A phenylalanine on one of the target's helices formed the hub of this site, with both helices of a 65-residue minibinder gathered around it. The target was an Rsd/AlgQ family anti-sigma factor from Gammaproteobacteria. Nothing was measured: every structure and outcome here came from computational prediction.

Target sequence: MESYMTTNESASDSVAAKSVGYDRRERIETTVSSLIEERQQVLVAYGKLAGLKSFDDVDPDADDTEKKRVRAAEVRTFLQLLMDYTALGHFEIYQRIIEGKERRRAVKEASDRVYPGIAATTDFIVEFNDKYDRFAATEEEMTTFDSDISKIGEVLATRGELEDEILDALQQR

Starting binder: SELERVGRFGQRLVARIFELKAELAAESSEERRREIESQLGTVFSQARDLIPDFVRLVAEYMAAQ

Folding the sequences together gives this model.
Amino acid sequence: MESYMTTNESASDSVAAKSVGYDRRERIETTVSSLIEERQQVLVAYGKLAGLKSFDDVDPDADDTEKKRVRAAEVRTFLQLLMDYTALGHFEIYQRIIEGKERRRAVKEASDRVYPGIAATTDFIVEFNDKYDRFAATEEEMTTFDSDISKIGEVLATRGELEDEILDALQQR
Amino acid sequence: SELERVGRFGQRLVARIFELKAELAAESSEERRREIESQLGTVFSQARDLIPDFVRLVAEYMAAQ
């Protein structure tokens, strides 16, 4: 018998029943898919930035003001996606595990093993976001930009590997 | 506890983000799309600001175990 909220089921319960009637496993699978989708969007945006760190993809005929505007827009897009991905991971996946609501031993063991590393990548991501949240491609900003872009790529790769241990455990039967 | 409160608030913000993304994907009216994007920006900012607090609270929780 399917479980759902039974108290005060009234005429509006058909909408609430749809929300509650979903299997917790189906909700977890949807959340996992959303995280993977967000990660893919971050990686696509990162690829554009990595091509722009040498500025080869910027129109060579554009004046300097337009080149700076394009760079700033790409950085802004990347930061938005990066923070969405980071928030989704922490609040939809790791928070549930940390609260003790996950009963599967493999999920808890994977989470305990990898979360310190995930947290370290989050610290770098937040620092990167704070550094570049008003990015205007000034000469001063550009002195560290190439190095920081290379580093955030390494951080994303590390984070993805750690996350996959949790995601693999979540999807086991 | 403060960790539970912050985590639940973050969960609500993320749920709202994905609701708004789904609404945006289905919306063809330019005016309504702008309204949805504005709401999305506000919720993104709230969730983003919460992340460092959550990570700190988790670290404190794990150290106390």
């Amino acid at each position: 018998m399917e479980s759902y909220m039974t108290t005060n089921e009234s005429a509006s319960d058909s909408v609430a029943a749809k929300s509650v009637g979903y299997d917790r496993r189906e909700r977890i699978e949807t959340t996992v898919s959303s995280l993977i989708e967000e990660r893919q969007q971050v990686l696509v945006a990162y690829g554009k930035l990595a091509g722009l760190k040498s500025f080869d993809d910027v129109d060579p005929d554009a004046d300097d003001t337009e080149k700076k505007r394009v760079r700033a827009a790409e950085v802004r897009t990347f930061l938005q996606l990066l923070m969405d991905y980071t928030a989704l991971g922490h609040f939809e996946i790791y928070q549930r595990i940390i609260e003790g609501k996950e009963r599967r031993r493999a999920v808890k063991e994977a989470s305990d093993r990898v979360y310190p590393g995930i947290a370290a990548t989050t610290d770098f991501i937040v620092e990167f976001n704070d550094k570049y949240d008003r990015f205007a491609a000034t000469e001063e900003e550009m002195t560290t930009f190439d190095s920081d872009i290379s580093k955030i790529g390494e951080v994303l790769a590390t984070r993805g590997e750690l996350e996959d241990e949790i995601l693999d455990a979540l999807q086991q039967r | 506890s403060e960790l539970e409160r912050v985590g639940r608030f973050g969960q609500r913000l993320v749920a709202r983000i994905f609701e708004l993304k789904a609404e945006l994907a289905a919306e063809s009216s330019e005016e309504r799309r702008r309204e949805i994007e504005s709401q999305l920006g506000t919720v993104f900012s709230q969730a983003r600001d919460l992340i460092p607090d959550f990570v700190r609270l988790v670290a404190e929780y794990m150290a106390a175990q």

That phenylalanine, target F91, was surrounded by Q11 and V14 from binder helix 1 and by L50, I51 and F54 from helix 2. Each trial modified the baseline, meaning the best design so far, and was compared with it.

The first trial made G7A in helix 1, where the glycine grazed target F91 and Q95. The variant ranked worse and was set aside. The alanine rested against target Q95, a contact that did not explain the decline.

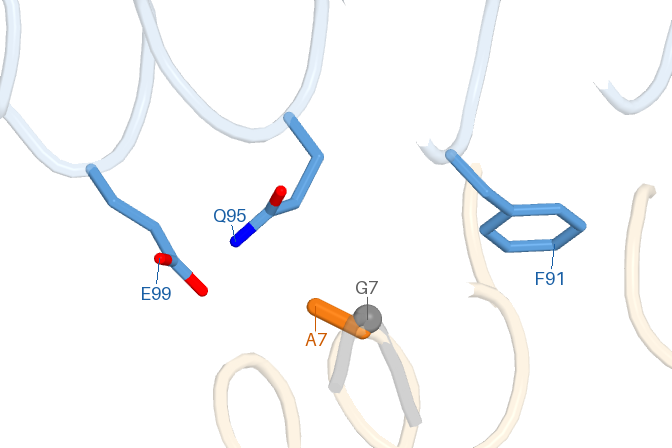
G7A beside target F91, Q95 and E99, with the old side chain gray, the new one orange and target residues blue. These views use one predicted model apiece and draw its polar contacts as dashes; the description keeps to bonds found in a majority of the models.

One turn along, G10V replaced a glycine that lightly touched target F91. The calculation strongly disfavored it, and no reliable binding pose emerged. A branched side chain probably had no room so near the aromatic ring.

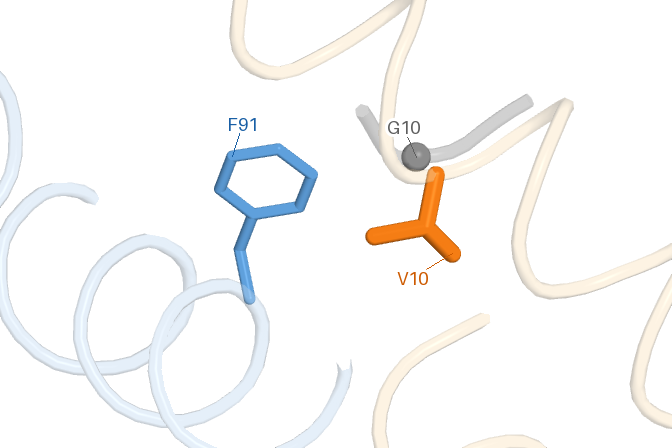
G10V beside target F91.

Next came E4H/R8T/L50E. Binder E4 and R8 brushed target Q95 and E99, while L50 lay against target F91. This was a far poorer predicted binder, which could not be placed with confidence. Putting a carboxylate against the ring was a plausible cause, though the substitutions were not tested separately.

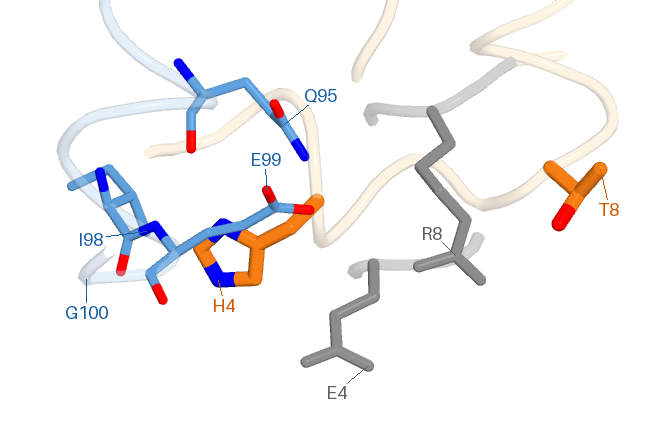
R8T and E4H near target Q95, I98 and E99.

F54N exchanged a helix 2 ring that leaned on target H90, F91 and Q95 for a small amide. The variant ranked far better and became the baseline. The asparagine still touched target F91 and hydrogen-bonded to Q95, which also gained packing and a backbone hydrogen bond from binder L3. A compact polar residue seemingly suited this glutamine, outweighing the contact lost between binder M62 and target P116.

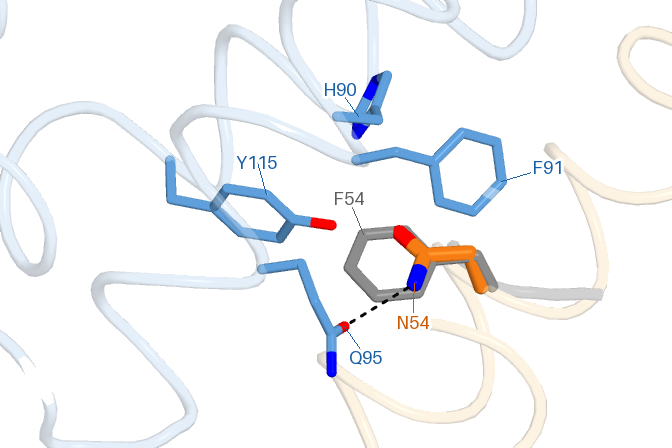
F54N among target H90, F91, Q95 and Y115.

In L3D/K21H/V55L, the outgoing L3 engaged target Q95, K21 formed salt bridges with target E38 and D84, and V55 now only skimmed the surface around target H90 and T122. The combination underperformed badly in silico and gave no dependable pose. Histidine, shorter than lysine and mostly neutral, may have failed to sustain the salt bridges, but the other substitutions could also have contributed.

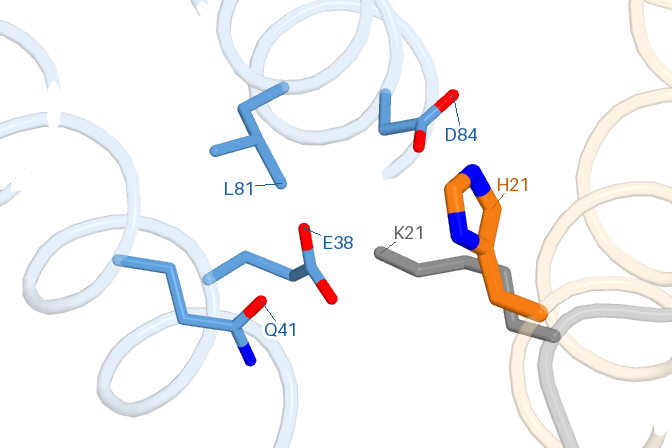
K21H near target E38, Q41, L81 and D84.

A47L enlarged a helix 2 alanine that scarcely reached target A87 and F91. It was expected to be a stronger binder and was carried forward. The leucine settled against target M83, A87 and F91, probably filling spare hydrophobic space. Next door, binder R48 gained contacts with target N129 and D130.

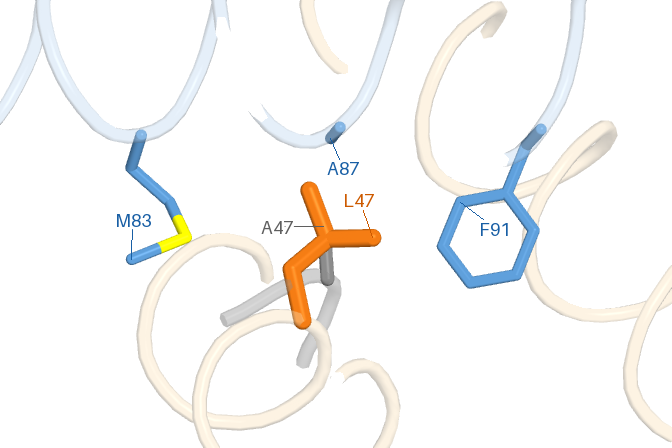
A47L beside target M83, A87 and F91.

K21Y/F44T/V55D altered the salt-bridging lysine, a helix 2 phenylalanine lying on target Q80, M83 and D84, and the valine loosely touching target H90. It ranked far worse. Each new residue made hydrogen bonds to the target: Y21 with D84, T44 with Q80 and D84, and D55 with H90 and Y115. However, the lysine's salt bridges vanished and binder D55 sat near the similarly charged target D123, so electrostatic costs may have exceeded those gains.

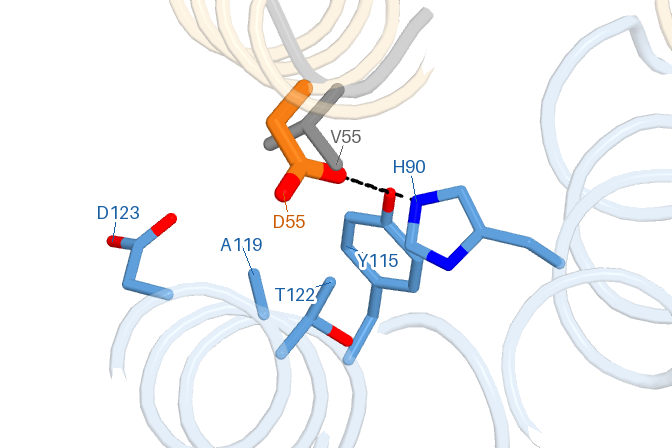
V55D among target H90, Y115, T122 and D123.

N54W placed a large ring where the asparagine contacted target F91 and hydrogen-bonded to Q95. The result was a poorer predicted binder, so N54 stayed. Tryptophan lay against target H90, F91 and Q95 and hydrogen-bonded to H90, but the hydrogen bonds from binder positions 3 and 54 to Q95 disappeared. Together with F54N, this suggested that satisfying the glutamine mattered more than aromatic bulk.

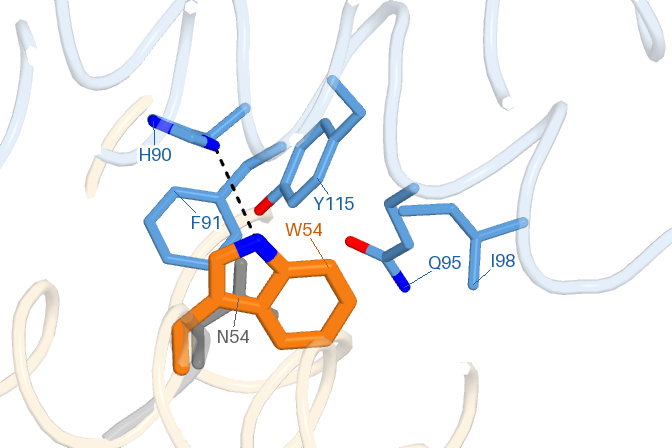
N54W among target H90, F91, Q95 and I98.

E4W changed a glutamate early in helix 1 that had only glancing contact with target Q95 and E99. It underperformed the baseline by a wide margin in silico. The tryptophan lay on target D112 and Y115 in a shifted pose, and binder L3, F44 and L47 all lost contacts. The ring may have found its new patch at the expense of the existing fit.

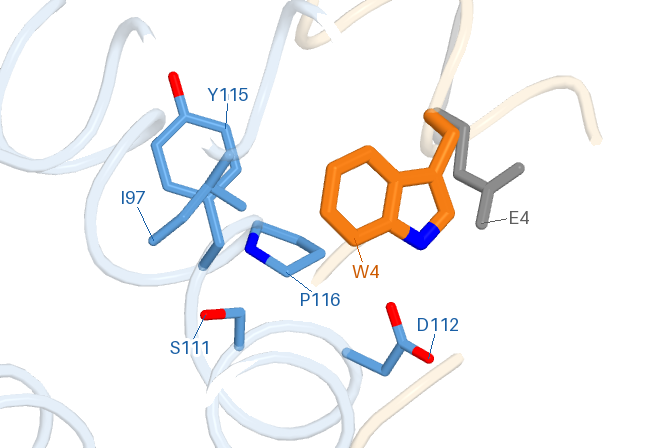
E4W near target D112, Y115 and P116.

K21N/R48N/V58I replaced the lysine paired with target E38 and D84, an arginine bridging to target D130 and D133, and a valine resting on target I98 and Y115. A much weaker binder was predicted. The pose moved, binder N21 had no lasting contact, and N48 hydrogen-bonded to target N129 and D130, while binder I58 kept the valine's partners. Losing salt bridges at both acidic patches was the likeliest explanation, although the trial isolated neither.

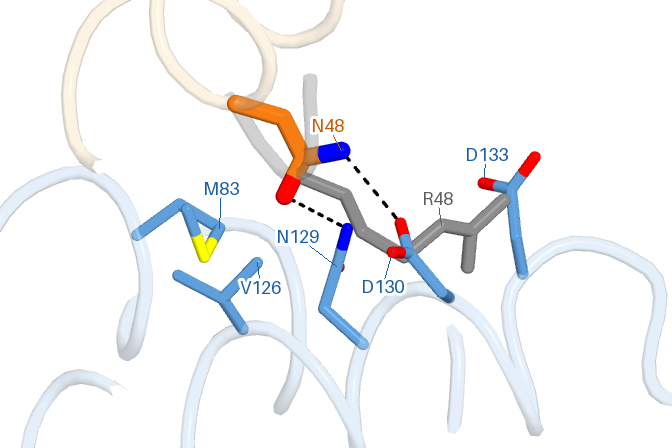
R48N near target M83, N129, D130 and D133.

F9A trimmed a helix 1 ring that had no consistent contact with the target. The ranking was essentially unchanged, and the baseline was kept. Alanine made no regular contact either. Binder F18 slipped off target E38, and binder F44 and L47 off target M83, suggesting that these particular contacts were dispensable.

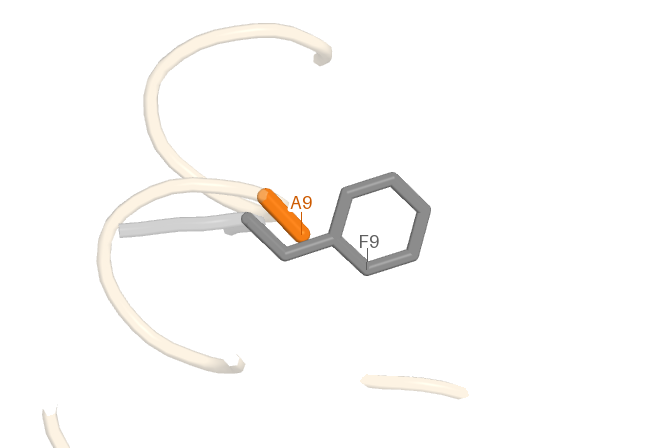
F9A, with no target residue close enough to draw.

E19I swapped a helix 1 glutamate, also without a steady target partner, for a hydrophobic residue. The calculation heavily disfavored it. Isoleucine found no partner either, yet the pose shifted, and packing was lost between binder F18 and target E38 and between binder R48 and target D130. The contacts did not reveal why.

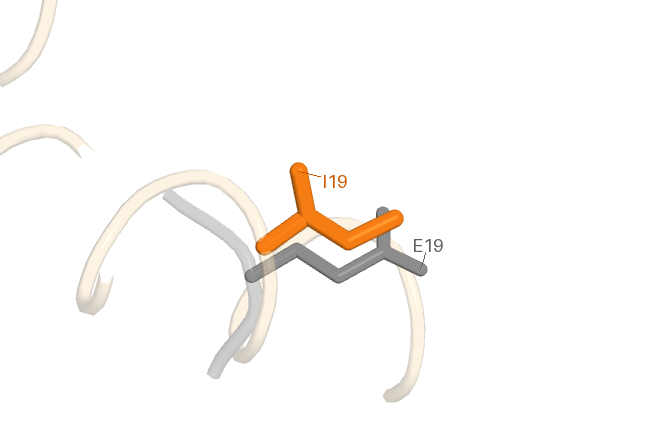
E19I, with no target residue near enough to show.

R48E reversed the charge of the helix 2 arginine that touched target M83, hydrogen-bonded to N129 and paired with D130 and D133. This variant ranked far below the baseline. The glutamate still bonded to target N129 but faced those aspartates with a negative charge of its own, so repulsion presumably replaced attraction.

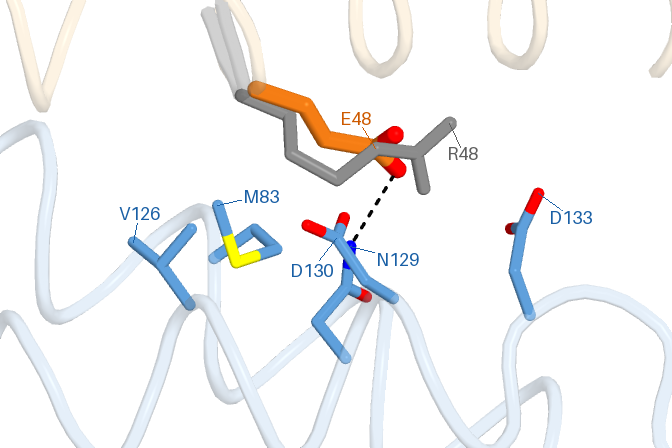
R48E near target M83, N129, D130 and D133.

G10I revisited the helix 1 glycine that skirted target F91. It was expected to be a far weaker binder, and no trustworthy pose was found. As with valine, the likely problem was bulk where the helix passed close to the ring.

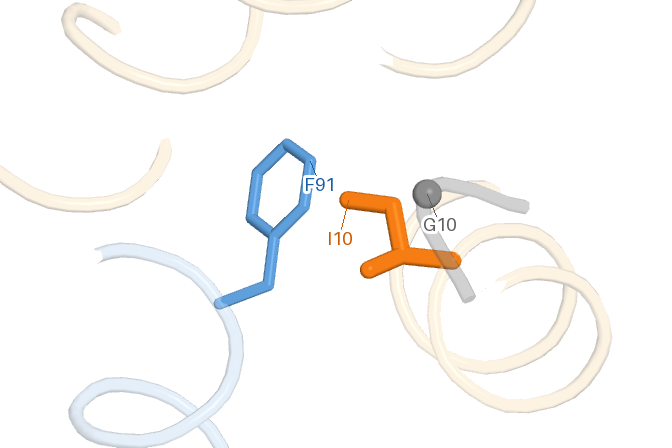
G10I beside target F91.

In L3S/I17L/F44R, the original L3 bonded to target Q95 through its backbone, I17 just reached target D84, and F44 covered target Q80, M83 and D84. The variant outperformed the baseline in silico and replaced it. Serine kept the backbone bond and added hydrogen bonds to target Q95 and E99, leucine pressed against target D84, and arginine touched target Q80 while forming a salt bridge with D84. A better match to these acidic surfaces probably offset the contacts lost from binder L47 to target M83 and from binder R48 to target N129. No single substitution could be credited.

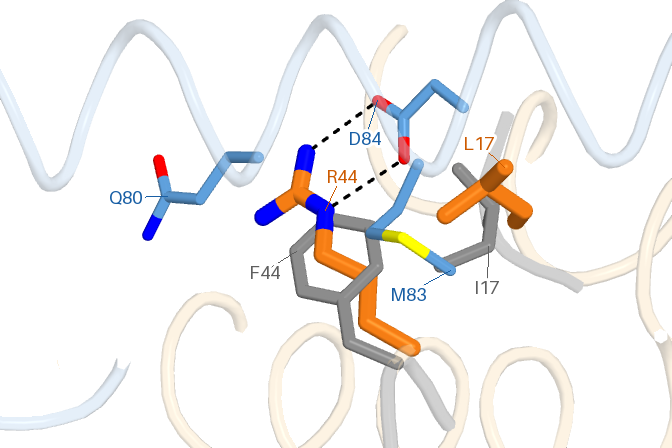
F44R and I17L near target Q80, M83 and D84.

Q11K changed a helix 1 glutamine that lay against target F91 and hydrogen-bonded to its backbone. The variant ranked about level with the baseline and was not adopted. Lysine contacted target F91 and E92, but lost the hydrogen bond and approached the positive target R96, so gains and costs may have cancelled.

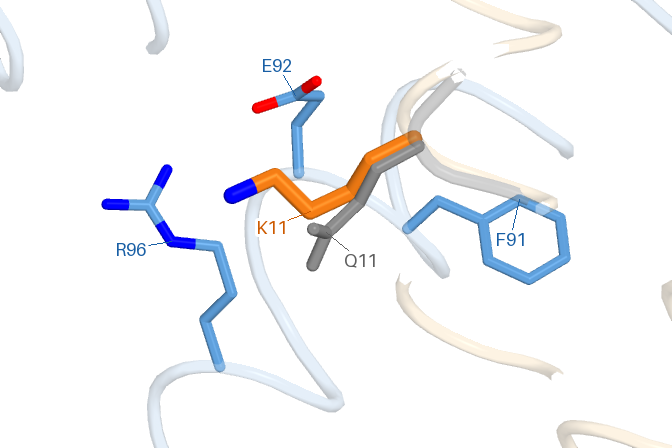
Q11K beside target F91, E92 and R96.

The best design overall carried L3S/I17L/F44R/A47L/F54N and ranked far better than the start, with a confidently predicted interface.

Its sequence: SESERVGRFGQRLVARLFELKAELAAESSEERRREIESQLGTVRSQLRDLIPDNVRLVAEYMAAQ

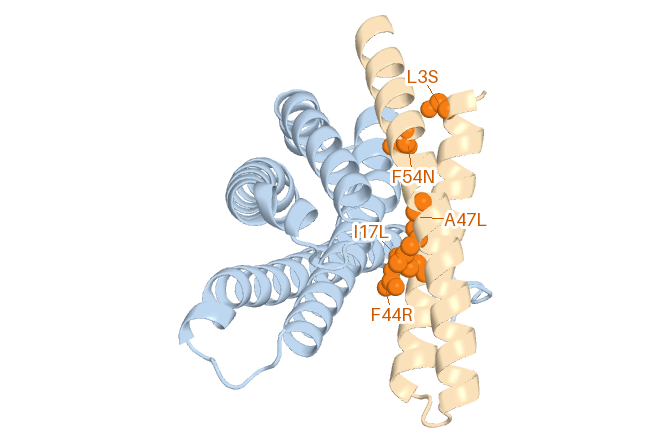
The whole final complex, with the target pale blue, the binder pale orange and side chains that differ from the start as orange spheres.

The predictions favored a binder that enclosed target F91 and nearby A87 with aliphatic side chains at positions 14, 47, 50 and 51, while keeping glycine at 7 and 10. At binder position 54, they preferred a small amide bonded to target Q95 over an aromatic ring. Farther along, binder V58, Y61 and M62 covered the patch around target I98 and Y115, though none was tested alone.

Around this core, the calculation favored positive charge facing the target's acids, most clearly binder R48 opposite target D130. Support for binder K21 and R44 near target D84, and for binder S3 and L17, came only from combined substitutions. The changes to avoid, by these predictions, were branched side chains at binder position 10, an acid at 48, tryptophan at 4, isoleucine at 19 and, less certainly, acids at 50 and 55.